Student: One isoleucine on a strand of the target sits among four of the nanobody's side chains, two of them tyrosines. The target is the putative type IV pilus assembly PilZ protein from Desulfobacterales.

Its sequence is MRPDERRKYPRIKTDNLMSYACTDDTGQELNQGIGTALDISQGGLLLESHSPIEAKKILLTFIDPDNEFFEINGEIAYCKEIKTGMFQTGIRFSENNKNIRKAIVSIVKTYNVQKQSEK

The starting nanobody is QVQLQESGGGLVQAGGSLRLSCAASGRTSSILYVGWFRQAPGKEREFVAAILWKGDGTYDADSVKGRFAISRDNAKNTVYLQMNSLKPEDTAVYYCAAIVLLRTPTKKKATTYWGQGTQVTVSS

Predicted complex (target, then binder):
């Protein structure tokens, strides 16, 4: 399929700050960090961080403008160093998660507030 | 439950340095991370840098990368923002914020606690 044929979930640009925690297959915590989500869809997100993320599972957390707490579980699809000290990590979500839909709505609200203040 | 006190702001010439402090007190064990934000007159508050409360992770905004460094002193429950190579566009009120996880029987919630702010003015 061509790249434009991956239309299941439209991607929404964002710059939301997120914290993350990674675990191995046994559930033991490997590392934690902070990054920003560059885009999000119902199927996954792209996370930017200053450290490489070398794990299989990741828990992402963030807070919306209404102080509601969100947790998103995912699996790391890839991690690439795009320049010295900056990494982008592709993350795939669990299917059919109501929490993911709420998180996407919250991220869209956060982005729209920022866009309004820039005008 | 968490109180934050900023200090270290002031007037400095362009190219100079300042170090901001954010001292946390209260139920600090529930803090997830601490961030620095700034707000210039007529602008929205913008993210500057953040650090995990437990662990080594930090993240900086592109506009300050290489010039500012966030750090933490665990013994003092204090987060620092070292600001170097200051520019007039860095002029703003700087706020620290602690993101605190609150758990209720029915769901997880978080609350952001803000400091009062400290003014940084960079003259040309």
């Amino acid at each position: 399929m061509r790249p434009d044929e991956r239309r299941k979930y439209p991607r929404i640009k964002t710059d939301n700050l997120m914290s993350y925690a990674c675990t191995d297959d046994t559930g033991q915590e490997l590392n934690q960090g902070i990054g920003t989500a560059l885009d999000i869809s119902q199927g996954g997100l792209l996370l930017e961080s200053h450290s490489p993320i070398e794990a299989k599972k990741i828990l992402l957390t963030f807070i919306d403008p209404d102080n509601e707490f969100f947790e998103i579980n995912g699996e790391i699809a890839y991690c690439k160093e795009i320049k010295t000290g900056m990494f982008q990590t592709g993350i795939r979500f669990s299917e059919n998660n109501k929490n993911i839909r709420k998180a996407i709505v919250s991220i869209v609200k956060t982005y729209n507030v920022q866009k309004q203040s820039e005008k | 439950q968490v109180q934050l006190q900023e200090s270290g702001g002031g007037l400095v010439q362009a190219g100079g340095s300042l170090r901001l402090s954010c001292a946390a007190s209260g139920r600090t064990s529930s803090i997830l991370y601490v961030g620095w934000f700034r707000q210039a007159p007529g602008k929205e508050r913008e993210f500057v840098a953040a650090i995990l409360w437990k662990g080594d992770g930090t993240y900086d905004a592109d506009s300050v990368k290489g010039r500012f460094a966030i750090s933490r002193d665990n013994a003092k429950n204090t987060v620092y923002l070292q600001m170097n190579s200051l520019k007039p566009e860095d002029t703003a009120v700087y706020y620290c914020a602690a993101i605190v996880l609150l758990r209720t029987p029915t769901k997880k919630k978080a609350t952001t606690y803000w400091g009062q702010g400290t003014q940084v003015t960079v003259s040309s």

Tutor: That is target I34, surrounded by binder Y33, A50, L52 and Y59. The binder's CDR3 loop covers another hydrophobic patch, target I63 and F69, beside the acidic E71. Numbering runs sequentially along each chain, without an antibody scheme. Every structure here, and every gain, loss or tie, is computed rather than measured.

Student: The starting design is the current lead, and all mutations are in the binder. What does L101->N/T112->S do? L101 rests against target F69, and T112 grazes target N67.

Tutor: Predicted affinity decreases. S112 hydrogen-bonds to target N67, but N101 has no stable contact, and binder K108 loses its packing against target E71. A polar amide is probably a poor partner for the F69 ring.

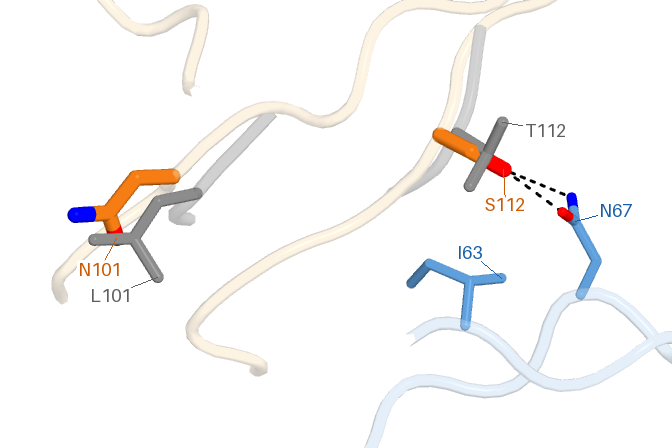
L101->N/T112->S near target I63 and N67, with the old binder overlaid on the new pose, old side chains gray, new ones orange and target residues blue. Dashes in these pictures mark polar contacts in a single prediction; the text counts only contacts that most of the models share.

Student: What about Y33->R/I51->V/A110->V? Y33 touches target L17, S19 and I34, I51 brushes I34, and A110 sits against I63 and F69.

Tutor: It scores far below the current lead. No reliable binding arrangement emerges, so contacts cannot explain why. Placing arginine's charge between hydrophobic side chains may be costly.

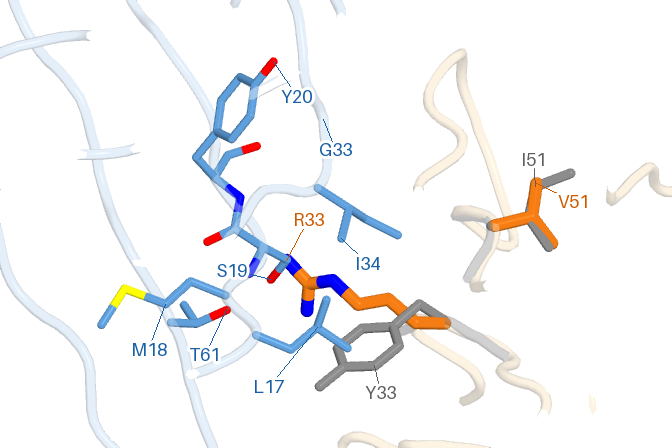
Y33->R/I51->V overlaid on the earlier pose, near target L17, S19 and I34.

Student: And G57->D/L101->V/T112->S? G57 lightly touches target Q32, G33 and I34, while L101 meets F69 and T112 grazes N67.

Tutor: Predicted affinity is about unchanged, so the current lead stays. D57 hydrogen-bonds to target S51 and the I34 backbone, and V101 keeps the F69 contact. The new bonds may only repay the cost of stripping water from aspartate.

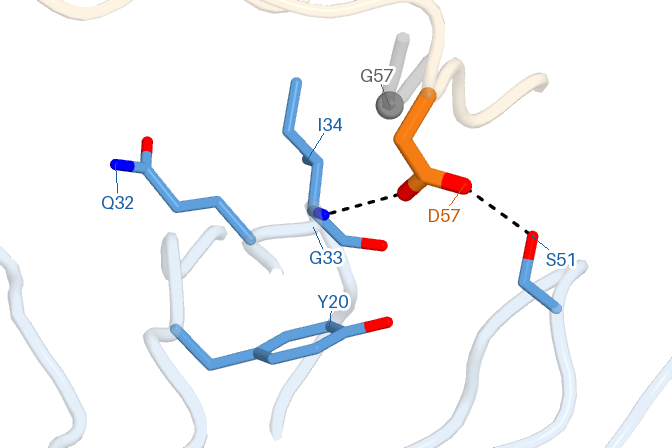
G57->D beside target G33, I34 and S51.

Student: How does A50->G/K108->M fare? A50 touches target I34, and K108 lies against target F69 while forming a salt bridge with E71.

Tutor: Predicted affinity decreases sharply, and the binder's placement is uncertain. Methionine cannot form the salt bridge and glycine removes a packing methyl group, so either could be responsible.

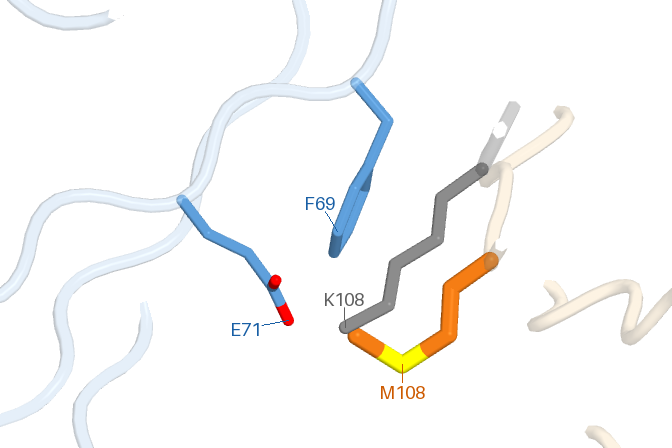
K108->M overlaid on the earlier pose, near target F69 and E71.

Student: What of L52->V/G57->D/T58->Q? L52 lies along target Q32, G33 and I34, G57 skims that stretch, and T58 brushes I34 and H50.

Tutor: This is predicted to destabilize the complex greatly, leaving no dependable structure. D57 is tolerated in the earlier variant, so suspicion falls on valine's shorter reach or the larger glutamine.

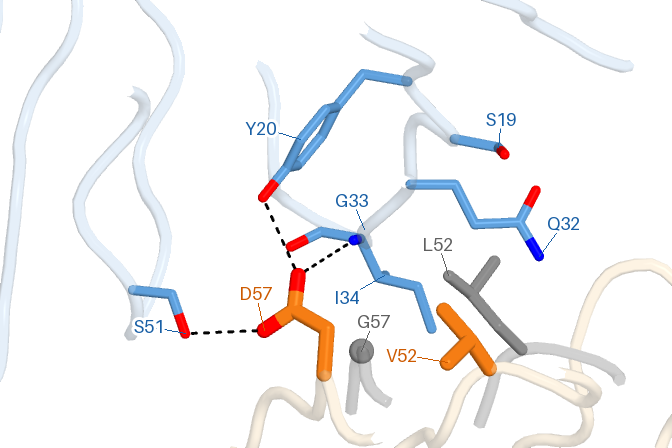
L52->V/G57->D near target Q32, G33, I34 and S51.

Student: And L52->I/Y59->G? L52 covers that same stretch, while Y59 spans target I34, G35, T36, S49 and H50 and hydrogen-bonds to E48.

Tutor: The variant scores far below the current lead, with no trustworthy contacts to inspect. Losing such a broadly packed ring is the likeliest cause, though isoleucine's different branching may contribute.

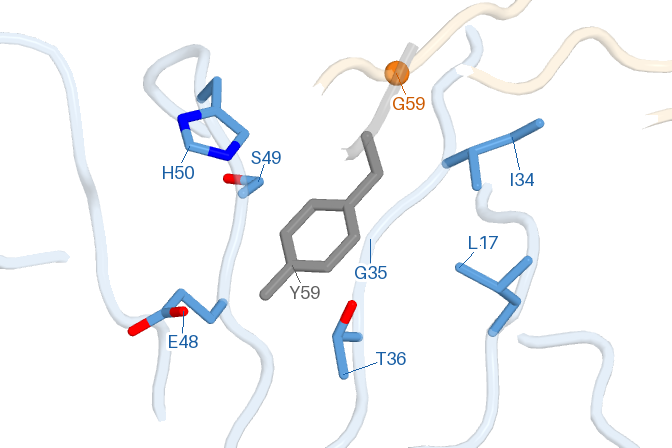
Y59->G beside target I34, G35, T36, E48, S49 and H50.

Student: What happens with I51->F/A110->T? I51 only grazes target I34, and A110 nestles against target I63 and F69.

Tutor: Predicted affinity decreases greatly, and the binding geometry is unresolved. Threonine might crowd the hydrophobic patch, or phenylalanine might disturb the nanobody's own packing.

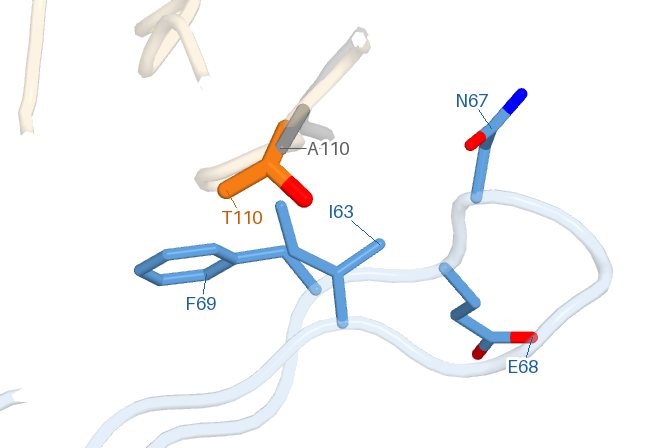
A110->T overlaid on the earlier pose, near target I63 and F69.

Student: How about Y59->R/K108->R/A110->L? Y59 covers the target surface around I34 and H50, K108 pairs with target E71, and A110 meets I63 and F69.

Tutor: It scores far below the current lead and has no convincing placement. Arginine could in principle pair with target E48 or E71, so I suspect that matching charges cannot make up for a poorer fit.

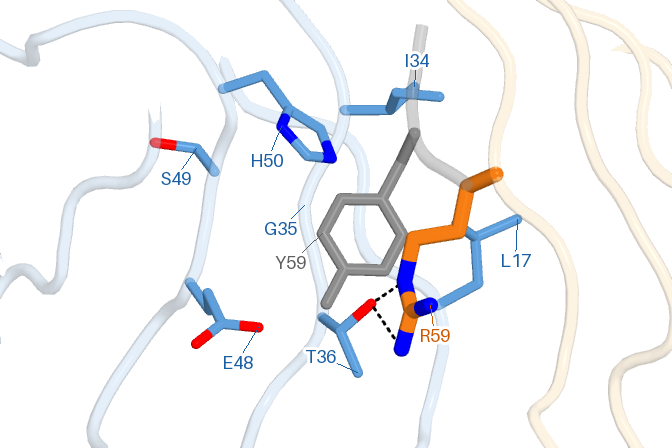
Y59->R near target I34, T36, E48 and H50.

Student: And Y33->H/K109->N/A110->N? Y33 contacts target L17, S19 and I34, K109 skims N67 and F69, and A110 touches I63 and F69.

Tutor: These are predicted to destabilize the complex severely. Without a reliable structure, I can only infer that more polar side chains suit the two hydrophobic patches poorly.

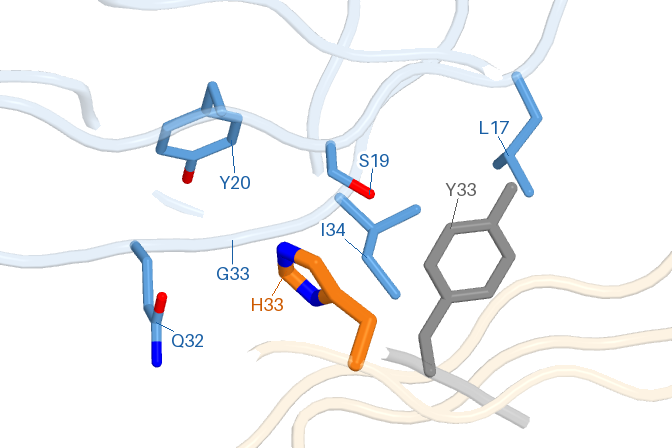
Y33->H beside target L17, S19 and I34.

Student: What does T58->S/L101->I/L102->Q do? T58 brushes target I34 and H50, L101 rests on F69, and L102 has no lasting target contact.

Tutor: Predicted affinity increases, and this becomes the current lead. I101 reaches both target I63 and F69, while S58 and Q102 add no contacts. Elsewhere, binder R103 gains a salt bridge to target E71, and binder D60 trades packing against target H50 for a backbone hydrogen bond. Fuller coverage of the patch plausibly helps, but no single mutation can be credited.

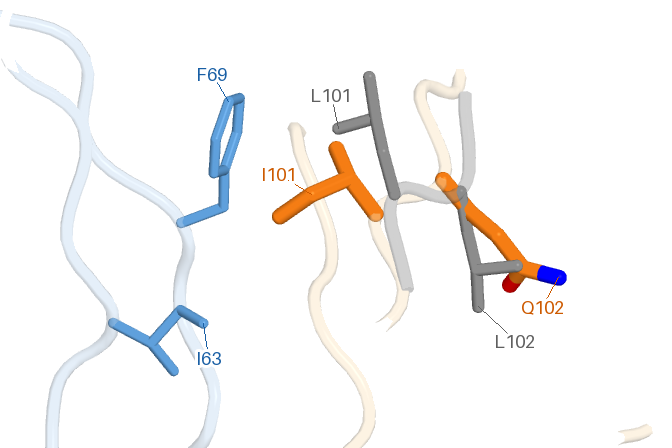
L101->I/L102->Q near target I63 and F69.

Student: On that background, what about G57->T/I99->F/A110->T? G57 skims target G33 and I34, while I99 and A110 both touch target I63.

Tutor: It scores far below the current lead, and its contacts cannot be assigned. A110->T appears in an earlier steep loss too, which suggests little room there without proving it.

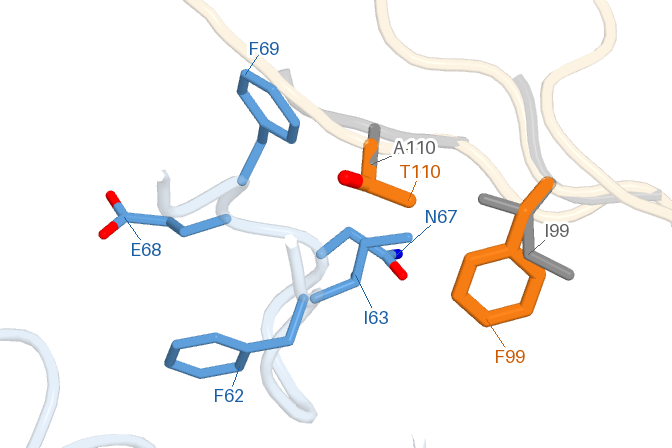
I99->F/A110->T overlaid on the earlier pose, near target I63 and F69.

Student: And Y33->A/Y59->F/A110->F? Y33 meets target L17, S19 and I34, Y59 packs broadly and bonds to target E48, and A110 touches I63.

Tutor: Predicted affinity decreases steeply, and the binder sits differently. A33 retains only target I34, F59 keeps its packing but loses the hydrogen bond, and F110 lands on target S19, Y20 and T61. Removing one ring and adding another elsewhere may be what shifts the binder.

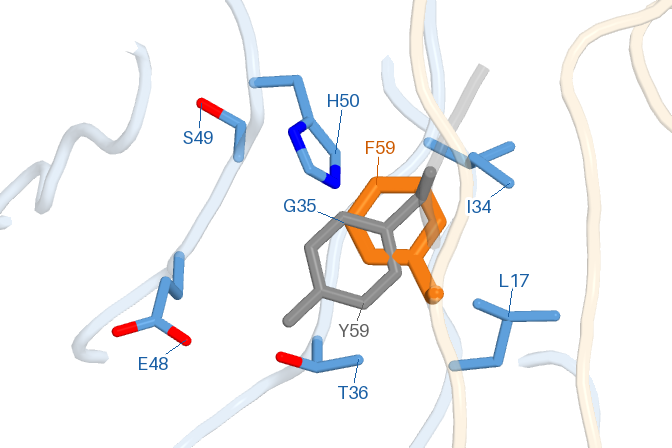
Y59->F beside target I34, T36, E48 and H50.

Student: How does Y33->F/I99->F/T112->I fare? Y33 has those same partners, I99 touches target I63, and T112 grazes target N67.

Tutor: It is predicted to stabilize the complex and becomes the current lead. F33 and F99 keep their predecessors' partners, while I112 packs against target I63 and makes a backbone hydrogen bond to N67. Binder L32 also reaches target T61. More nonpolar surface against both patches probably helps, though the three contributions cannot be separated.

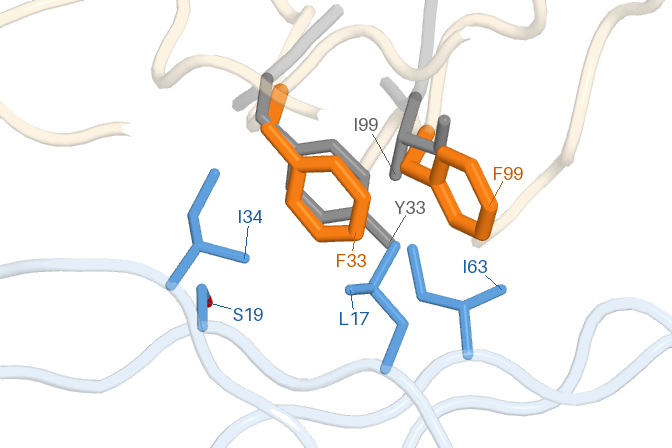
Y33->F/I99->F near target L17, S19, I34 and I63.

Student: What about V100->W/T111->S? V100 makes only glancing contact with target I63, as T111 does with N67.

Tutor: The variant scores above the current lead and replaces it. W100 still just skims target I63, and S111 brushes I63 and N67. These contacts do not explain the gain.

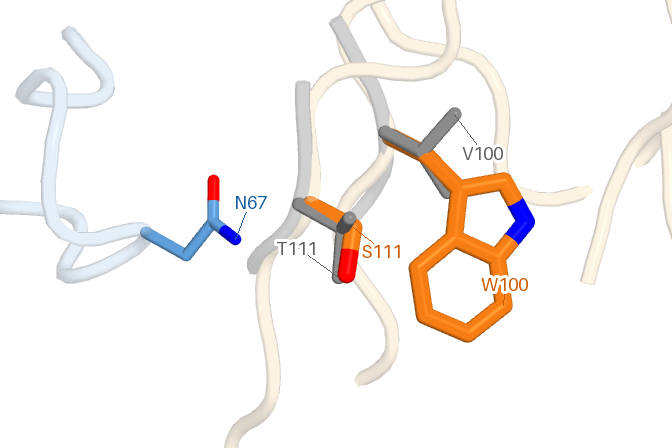
V100->W/T111->S shown with target N67.

Student: And L52->T/F99->I/K108->I? L52 lines target Q32, G33 and I34, F99 meets I63, and K108 touches F69 and pairs with E71.

Tutor: Predicted affinity decreases greatly, with no credible arrangement of the complex. Earlier leads accommodate I99, so the smaller, polar T52 and the loss of lysine's charge are likelier causes.

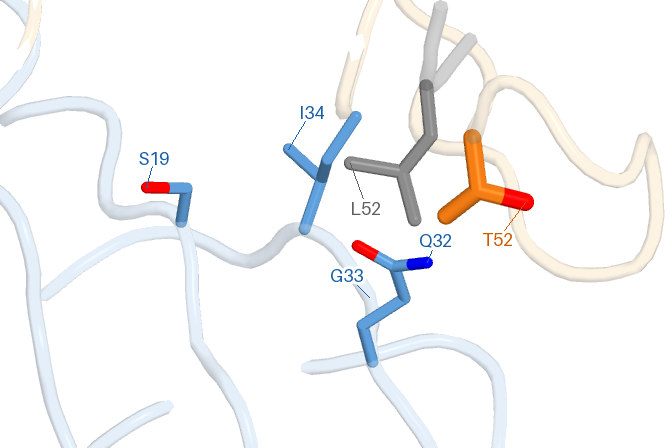
L52->T beside target Q32, G33 and I34.

Student: Which design comes out on top?

Tutor: The one carrying Y33->F/T58->S/I99->F/V100->W/L101->I/L102->Q/T111->S/T112->I. It scores far above the start, and its interface is predicted with confidence.

Its sequence is QVQLQESGGGLVQAGGSLRLSCAASGRTSSILFVGWFRQAPGKEREFVAAILWKGDGSYDADSVKGRFAISRDNAKNTVYLQMNSLKPEDTAVYYCAAFWIQRTPTKKKASIYWGQGTQVTVSS

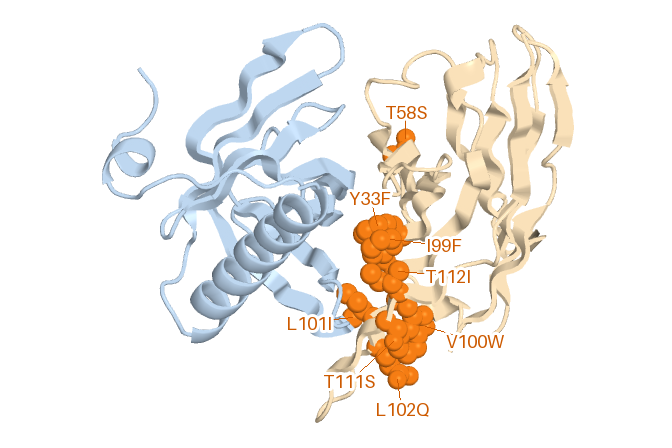
The whole final complex, with the target pale blue, the binder pale orange and side chains that differ from the start as orange spheres.

Student: So what does this target want from a binder?

Tutor: The predictions favor close hydrophobic cover of two patches, with polar bonds at their edges. Around target L17 and I34, that means phenylalanine or tyrosine at binder position 33, alongside binder F47, A50, L52 and Y59, whose hydroxyl can reach target E48. Over target I63 and F69, they favor the binder's nonpolar F99, I101 and I112 with a small A110, while positively charged R103 and K108 pair with target E71.

They disfavor asparagine at binder position 101 and arginine, histidine or alanine at 33. Every variant that enlarges A110 or replaces A50, I51, L52, Y59 or K108 scores far lower. Those mutations always come with others, so the blame is uncertain, but the predictions favor leaving those residues in place.